Antibody variants against an Acidobacteriota HTH protein

The target is a DNA binding HTH domain-containing protein from Acidobacteriota: MIADRLQKLVDEMVDRGVQFDDAVREFEKRFIARALGDCDGSVTKTADALGMHRNTLTRKMVEYRLKKRV

Starting Fv, with heavy and light chains each numbered sequentially: VH: EVQLQESGPGLVQPSQSLSITCTVSGFSLTRYGVHWVRQSPGKGLEWLGVIFSKGSTKYNAAFISRLSISKDNSKSQVFFKMNSLQTNDTAIYFCVRIDPLEPGTDYWGQGTLVTVSA VL: DVLMTQTPLSLPVSLGDQASISCRSSQTLLGVTGDNLLEWYLQKPGQSPKLLIYKASTRESGVPDRFSGSGSGTDFTLKISRVEAADLGVYYCFQNIRLSITFGGGTKLEIK

In silico complex, binder last:
């Protein structure tokens, strides 16, 4: 199941010395990038799909260097 | 451009302590860990330890009793200290940026030779 | 710790020969994503180790295609199809599937 696969991935990340904050940032970046792609680069639609305020999404997109396309 | 450069004493007497400074550029020590590796004629390449982005450390069990790694993020410097050197600690010491999330992105310093001799 | 065993320790060749270097690990290097976390390095005298191959078989940018890596799990091979003078030096295998990072003992590729 997804949870079991996630556990195995987490175990490997810990074994490799991936730090907690770096793991969280990497996961969030990839999740946001996928949602942004699914929404054709629309920040408004992506924020809605993620359940996130538009301003919060914009800040994270700048941090992760993700491009918007409207 | 990512760069790492070691600066060490060159010659150390037996039983003394070794201090090496790794100066980094092109990346932040708050985002990446820095590893230490040495190369000696008798043992080849040996991993010594790492200081992580948040400041915690992990050491090779064979060295843990005499090794200390610290850093100053604002100066972009990592400090390596090893106590009780003996002649078999003669080696080239490297600092290395290894990103466990991105295989194949290792960046090595040029290395600094440390000779332990009376 | 993951023990890395590299053979041979010395590999004398003539220029133009094929060369083959073996690396074995005491534990699997196959990660959850299906990648083998095994790297090959070449070190020439007076230089830092230079990455040749990562993920067991992926060549680093700028590395000639006469270098090839193969293997999975615990058994890995680096092959050089036509040895050139620039290829002489010490080759190391390197695992980073888990800390502590460990290396093979090295293989010196040298002229007969």
């Amino acid at each position: 199941m997804i949870a079991d696969r996630l556990q195995k991935l987490v175990d490997e990340m810990v074994d490799r010395g991936v730090q907690f904050d770096d793991a969280v940032r990497e996961f969030e970046k990839r999740f946001i990038a996928r949602a942004l792609g699914d929404c054709d680069g629309s920040v408004t639609k992506t924020a809605d799909a993620l359940g996130m305020h538009r301003n919060t999404l914009t800040r994270k997109m700048v941090e992760y260097r993700l491009k918007k396309r409207v | 451009e990512v760069q790492l450069q070691e600066s060490g004493p060159g010659l150390v007497q037996p039983s003394q302590s070794l201090s090496i400074t790794c100066t980094v550029s092109g990346f932040s020590l708050t985002r990446y860990g820095v590893h230490w590796v040495r190369q000696s004629p008798g043992k080849g390449l040996e991993w010594l330890g790492v200081i992580f982005s948040k400041g915690s450390t992990k050491y090779n069990a064979a060295f843990i009793s005499r090794l200390s790694i610290s850093k100053d993020n604002s100066k972009s410097q990592v400090f390596f200290k090893m106590n009780s050197l003996q002649t078999n600690d003669t080696a080239i010491y490297f600092c290395v940026r290894i990103d466990p999330l991105e295989p194949g992105t290792d960046y090595w310093g040029q290395g600094t030779l440390v000779t332990v001799s009376a | 710790d993951v023990l890395m065993t590299q053979t041979p320790l010395s590999l004398p060749v003539s220029l133009g020969d094929q060369a083959s270097i073996s690396c074995r690990s005491s534990q699997t290097l196959l990660g959850v994503t299906g990648d083998n976390l095994l790297e090959w390095y070449l070190q020439k005298p007076g230089q830092s180790p230079k990455l040749l191959i990562y993920k067991a078989s992926t060549r680093e940018s700028g590395v000639p295609d006469r270098f090839s890596g193969s293997g999975s799990g615990t058994d890995f091979t680096l092959k050089i199809s036509r040895v050139e003078a620039a290829d002489l030096g010490v080759y190391y295998c390197f695992q980073n599937i888990r800390l502590s990072i460990t290396f093979g003992g090295g293989t010196k590729l040298e002229i007969k």

All structures and outcomes here are computed predictions, not laboratory measurements.

1. We begin with alanine in place of heavy Phe52, which rests on target Gly17 and Gln19, plus aspartate for heavy Ser56 and valine for light Ile97, both peripheral. The predicted interface is weaker, so the starting design remains the current lead. Alanine keeps target Gln19 but loses Gly17, which may contribute.

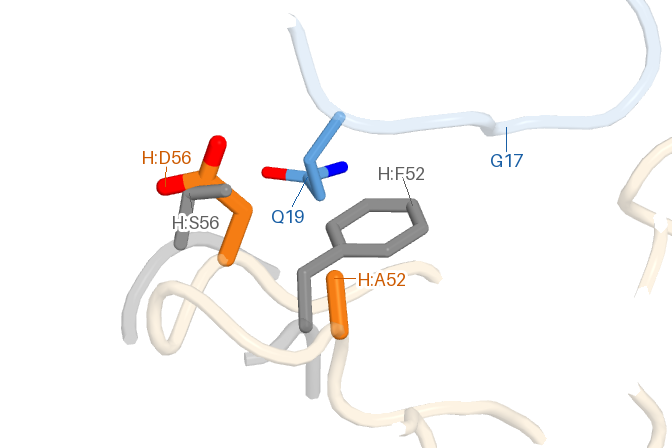
Alanine at heavy 52 and aspartate at heavy 56, with old side chains gray, new ones orange, and target Gly17 and Gln19 blue. These views use one predicted model apiece and draw its polar contacts as dashes; the text counts only contacts that most of the models share.

2. Tyrosine replaces heavy Glu102, a CDR-H3 residue close to target Glu26. Valine replaces the noncontacting heavy Asp106, and lysine replaces light Arg98, which pairs with target Asp15. This variant is predicted to outperform the current lead, and all three replacements carry forward. Lysine keeps the salt bridge, while tyrosine packs against and hydrogen-bonds to target Glu26, plausibly turning repulsion into attraction.

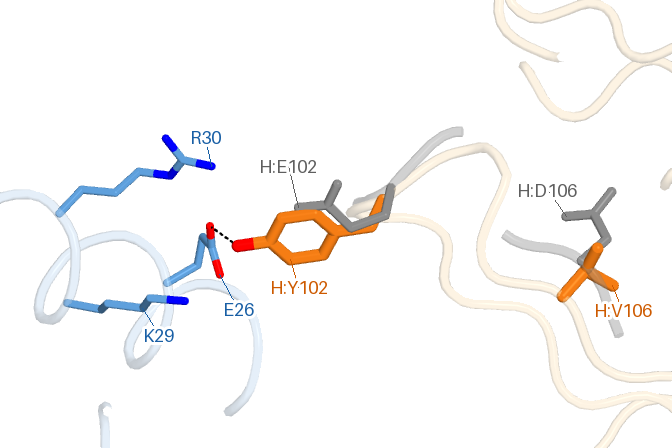
Tyrosine at heavy 102 and valine at heavy 106, with target Glu26, Lys29 and Arg30.

3. Phenylalanine replaces heavy Tyr102, the partner of target Glu26. Tyrosine replaces heavy Arg31, near target Arg25, and asparagine replaces light Gly31, which grazes target Glu12. The variant is expected to bind far less avidly. Asparagine gains a hydrogen bond to target Glu12, but phenylalanine hardly reaches Glu26, suggesting that the missing hydroxyl matters.

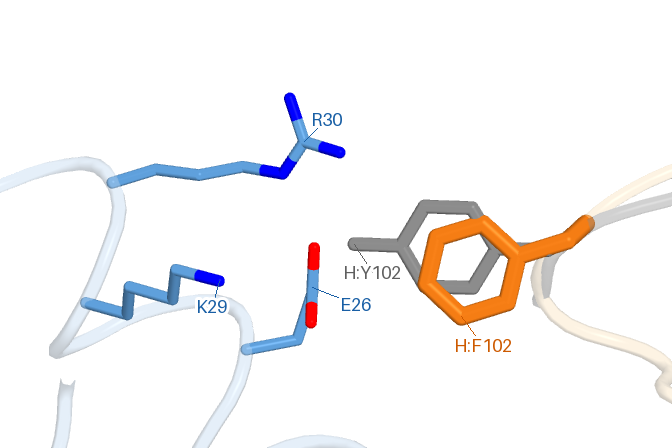
Phenylalanine at heavy 102, with target Glu26, Lys29 and Arg30.

4. Phenylalanine replaces heavy Leu101, which lies against target Val18, Asp22 and Glu26, and isoleucine replaces light Asn96, which brushes target Arg16. Lysine for heavy Ser53 and tyrosine for light Ile101 change positions without stable contacts. With these replacements, predicted binding goes up, and the variant becomes the current lead. The phenylalanine ring spans target Met13, Val18, Glu26 and Arg30, apparently fitting between the helices. Lysine bridges target Asp21 and Asp22, and tyrosine hydrogen-bonds to the target Arg16 backbone, although heavy Lys54 and light Lys98 lose their salt bridges. No replacement can take sole credit.

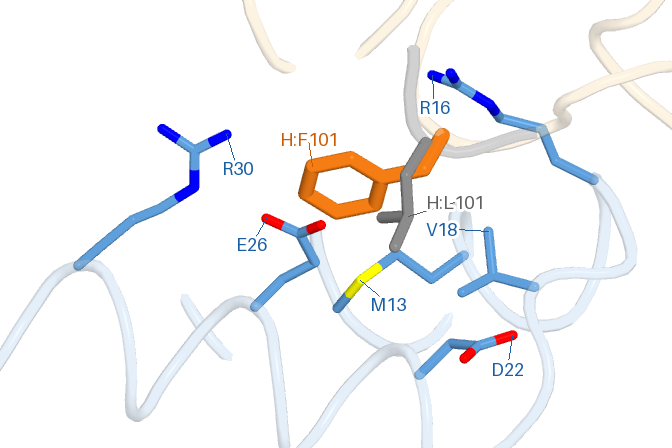
Phenylalanine at heavy 101, with target Met13, Val18, Glu26 and Arg30.

5. Next comes tryptophan in place of heavy Tyr102, now hydrogen-bonded to target Glu26 and Arg30. Tryptophan also replaces light Gly31 and leucine light Ile97, both by target Glu12, while isoleucine replaces light Leu37 on target Arg16. Modelled binding deteriorates sharply. Light Trp31 gains contacts, but heavy Trp102 makes neither hydrogen bond and heavy Phe101 loses target Met13 and Arg30, so the indole probably fits poorly in CDR-H3.

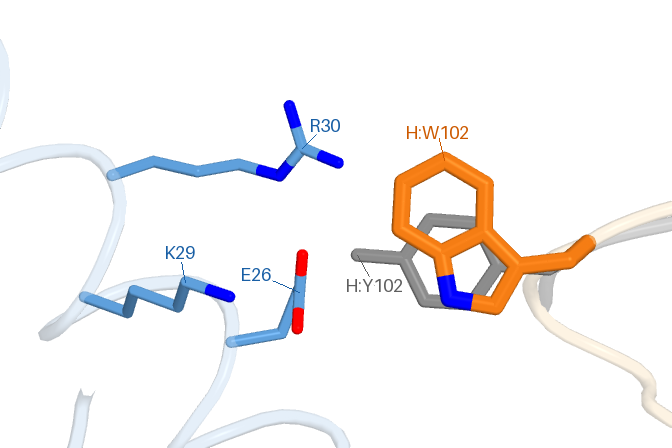
Tryptophan at heavy 102, with target Glu26, Lys29 and Arg30.

6. Leucine replaces heavy Phe101, between the target helices, and alanine replaces heavy Phe52, on target Gln19. Serine replaces light Thr33 and threonine light Leu37, by target Leu9 and Arg16 respectively. Predicted affinity decreases. Leucine misses target Met13 and Arg30, and threonine only skims Arg16, consistent with looser packing.

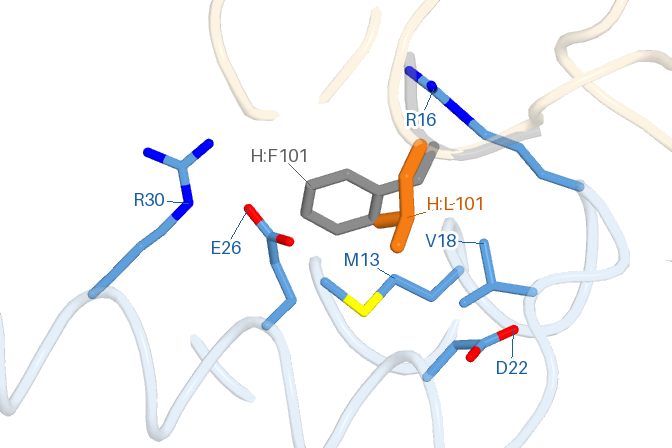
Leucine at heavy 101, with target Met13, Val18, Glu26 and Arg30.

7. Leucine again replaces heavy Phe101, and asparagine replaces light Tyr101, which bonds to the target Arg16 backbone. Aspartate replaces the peripheral light Ile96, and proline the noncontacting light Ser100. The computed interface is weaker. Leucine again falls short of target Met13 and Arg30, and asparagine seems too short to reach the backbone.

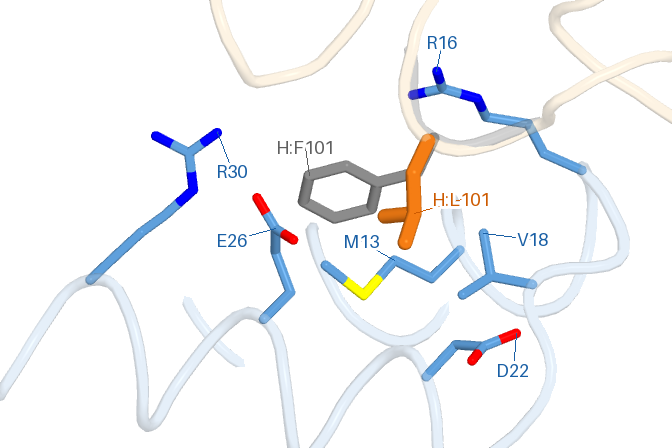
Leucine at heavy 101, with target Met13, Val18, Asp22 and Arg30.

8. Phenylalanine replaces heavy Pro100, which covers target Arg16 through Val18, and methionine replaces neighbouring heavy Phe101. Lysine replaces light Leu99, whose backbone pairs with that of target Asp15. The variant performs far worse in prediction. That pairing survives, but heavy 100 and light Tyr101 both lose their hydrogen bonds to target Arg16, and methionine misses target Met13 and Arg30. These losses probably compound.

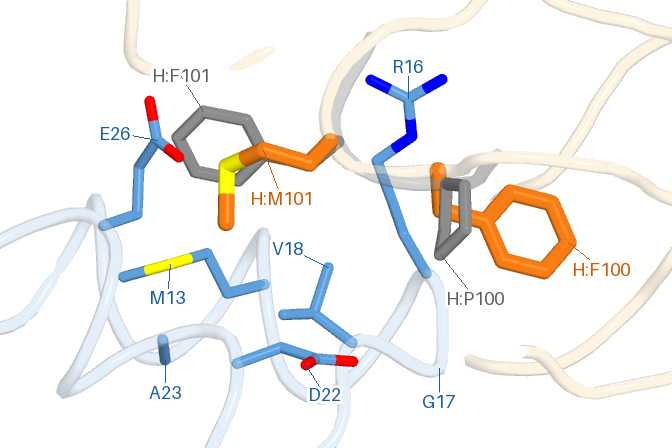
Phenylalanine at heavy 100 and methionine at heavy 101, with target Met13, Arg16, Val18 and Glu26.

9. Isoleucine replaces both heavy Phe52, on target Gln19, and heavy Phe101, between the helices, while serine replaces light Tyr101, at target Arg16. The variant is expected to bind less avidly. The target Gln19 contact persists, but heavy Ile101 holds only target Val18 and Glu26, and serine makes no lasting contact. Lost reach is the likely cause.

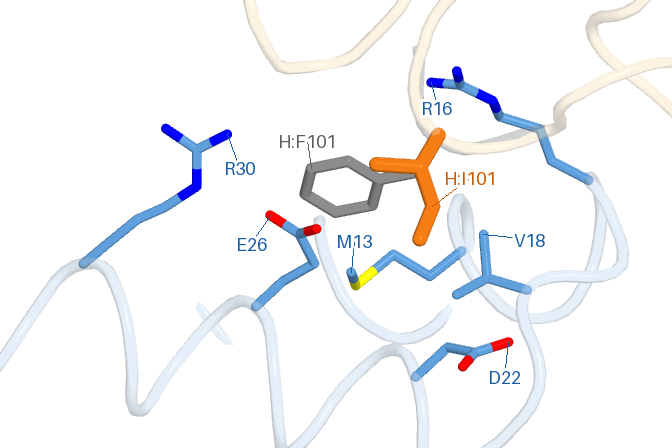
Isoleucine at heavy 101, with target Met13, Val18, Glu26 and Arg30.

10. Aspartate replaces light Val32, which sits in CDR-L1 against target Lys8, Leu9 and Glu12. Leucine for heavy Phe101 and glycine for light Tyr101 change the rings at target Met13 and Arg16. Predicted binding goes down steeply. Both of those ring contacts vanish, and aspartate lies near target Asp11 and Asp15, probably adding repulsion.

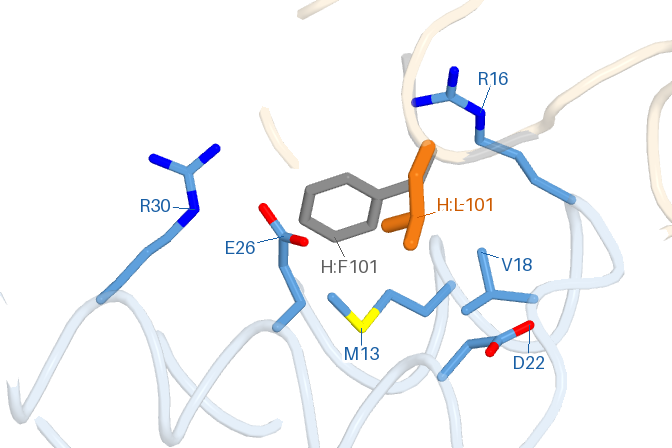
Leucine at heavy 101, with target Met13, Arg16, Val18 and Glu26.

11. Serine replaces heavy Lys53, the partner of target Asp21 and Asp22. Leucine replaces light Val32, at target Glu12, and glutamate replaces light Leu99, at target Asp15. Modelled binding deteriorates greatly. The pose shifts: leucine moves onto target Asp11 and Asp15, glutamate disengages, and heavy Pro100 releases target Arg16 and Gly17. Serine hydrogen-bonds to target Asp22 and Arg25, but a more negative binder may suit this acidic surface poorly.

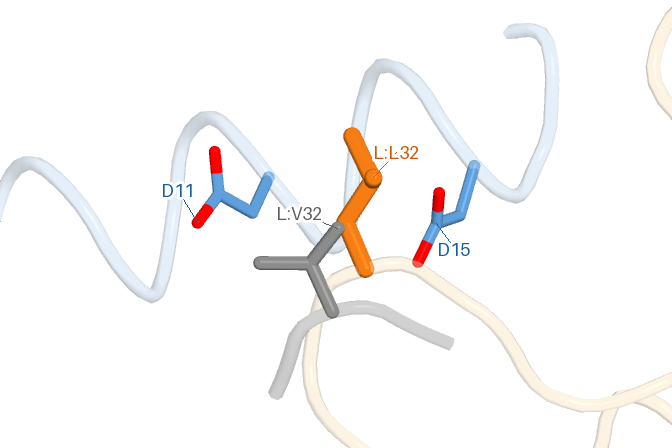
Leucine at light 32, with target Asp11 and Asp15 and the old binder superposed on the new pose.

12. Glutamate replaces heavy Tyr102, bonded to target Glu26 and Arg30. Asparagine replaces the noncontacting heavy Ser56, and arginine replaces light Gly31, near target Glu12. Predicted affinity decreases sharply. Asparagine bonds to target Gln19, but glutamate loses the tyrosine's hydrogen bonds and arginine approaches the like-charged target Arg16. Either could be costly.

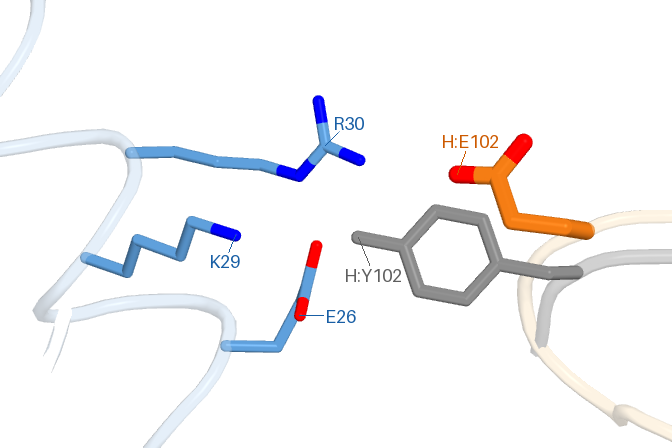
Glutamate at heavy 102, with target Glu26, Lys29 and Arg30.

13. Glutamine replaces heavy Phe52 and tyrosine heavy Lys53, the CDR-H2 pair on target Gln19, Asp21 and Asp22. Methionine replaces light Val32, at target Glu12. The interface is predicted to be far weaker. No reliable pose emerges, so contacts cannot explain the result.

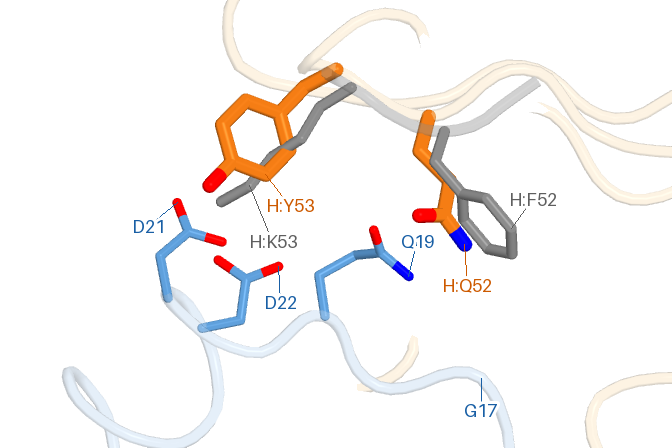
Glutamine at heavy 52 and tyrosine at heavy 53, superposed on the earlier pose, with target Gln19, Asp21 and Asp22.

14. Leucine replaces heavy Phe101, between the target helices, glutamine the noncontacting heavy Ser56, and phenylalanine light Leu99, at target Asp15. Predicted performance falls below the current lead. Light Phe99 keeps the backbone bond and adds target Gly17, leaving leucine's loss of target Met13 and Arg30 as the likeliest explanation.

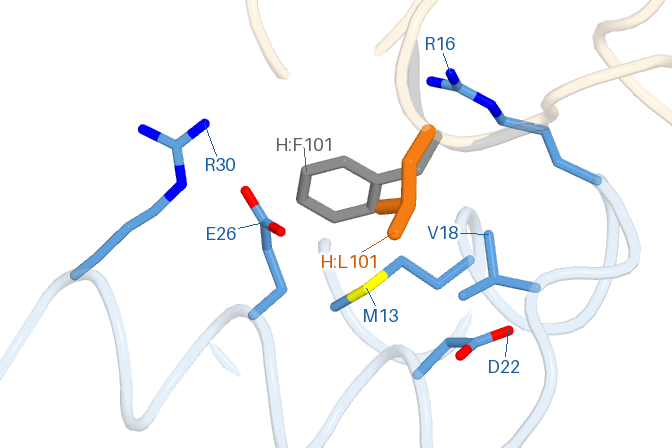
Leucine at heavy 101, with target Met13, Val18, Glu26 and Arg30.

15. Tyrosine replaces heavy Pro100 and glutamate light Ile96, both by target Arg16, while arginine replaces light Val32, against target Lys8, Leu9 and Glu12. The variant is expected to bind far less avidly. Its placement is too uncertain to support a structural explanation.

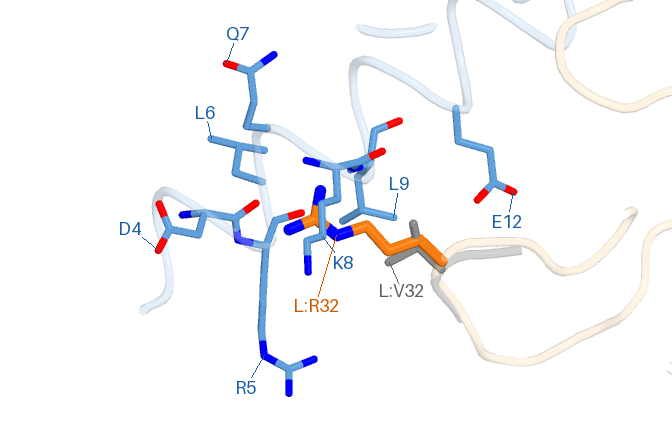
Arginine at light 32, superposed on the earlier pose, with target Lys8, Leu9 and Glu12.

16. Phenylalanine replaces heavy Pro100, tyrosine light Leu37, and glutamine light Tyr101, all positions touching target Arg16. Predicted binding goes down. Heavy Phe100 keeps its backbone bond this time, and light Tyr37 bonds to target Glu12. However, glutamine disengages and heavy Phe101 and Tyr102 lose target Arg30, which may outweigh the gains.

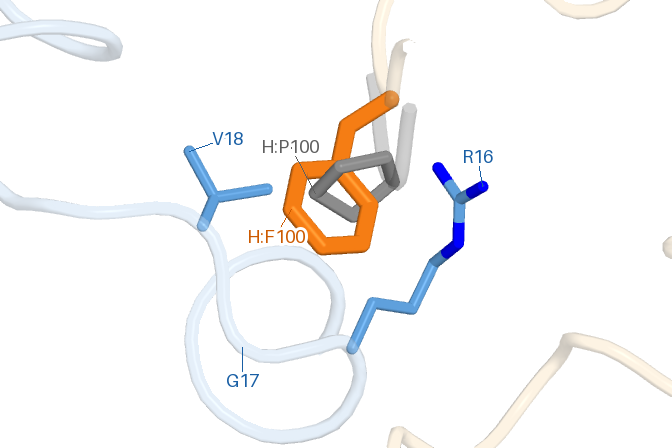
Phenylalanine at heavy 100, with target Arg16, Gly17 and Val18.

17. Leucine replaces both heavy Phe52 and heavy Pro100, along target Arg16 through Gln19, and isoleucine replaces heavy Phe101, between the helices. Computed affinity decreases. Heavy Leu100 keeps the bond to target Arg16 but not the packing, and isoleucine misses target Met13 and Arg30, again suggesting a looser fit.

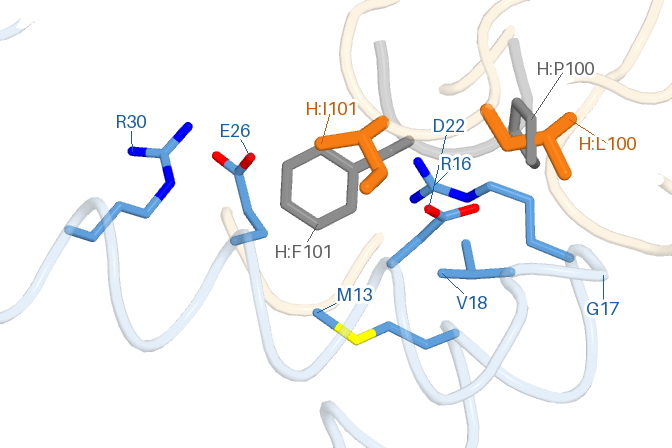
Leucine at heavy 100 and isoleucine at heavy 101, with target Met13, Arg16, Val18 and Arg30.

The best design is variant 4, predicted to bind far better than the start, with moderate confidence in its interface: VH: EVQLQESGPGLVQPSQSLSITCTVSGFSLTRYGVHWVRQSPGKGLEWLGVIFKKGSTKYNAAFISRLSISKDNSKSQVFFKMNSLQTNDTAIYFCVRIDPFYPGTVYWGQGTLVTVSA VL: DVLMTQTPLSLPVSLGDQASISCRSSQTLLGVTGDNLLEWYLQKPGQSPKLLIYKASTRESGVPDRFSGSGSGTDFTLKISRVEAADLGVYYCFQIIKLSYTFGGGTKLEIK

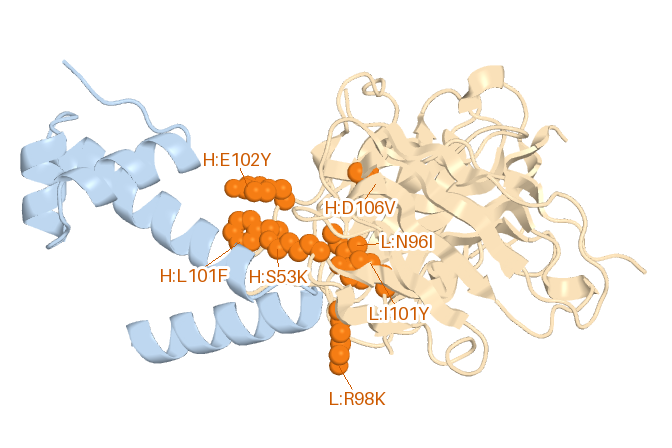
The final complex, with the target pale blue, the binder pale orange and side chains differing from the start as orange spheres.

The predictions favor a CDR-H3 with proline at heavy 100 over target Arg16 through Val18, phenylalanine at heavy 101 reaching target Met13 and Arg30, and tyrosine at heavy 102 hydrogen-bonding to target Glu26 and Arg30. On one flank, heavy Phe52 covers target Gln19, and a positive charge at heavy 53 meets target Asp21 and Asp22. On the other, compact, nonpolar light Val32 fits the helix around target Leu9, light Leu37 and Tyr101 hold target Arg16, and light Leu99 pairs backbones with target Asp15. The predictions disfavor aliphatic side chains at heavy 101, losing the phenol at heavy 102, short residues at light 101, and acidic groups near the target's carboxylates. Because replacements always come in groups here, each preference remains an inference.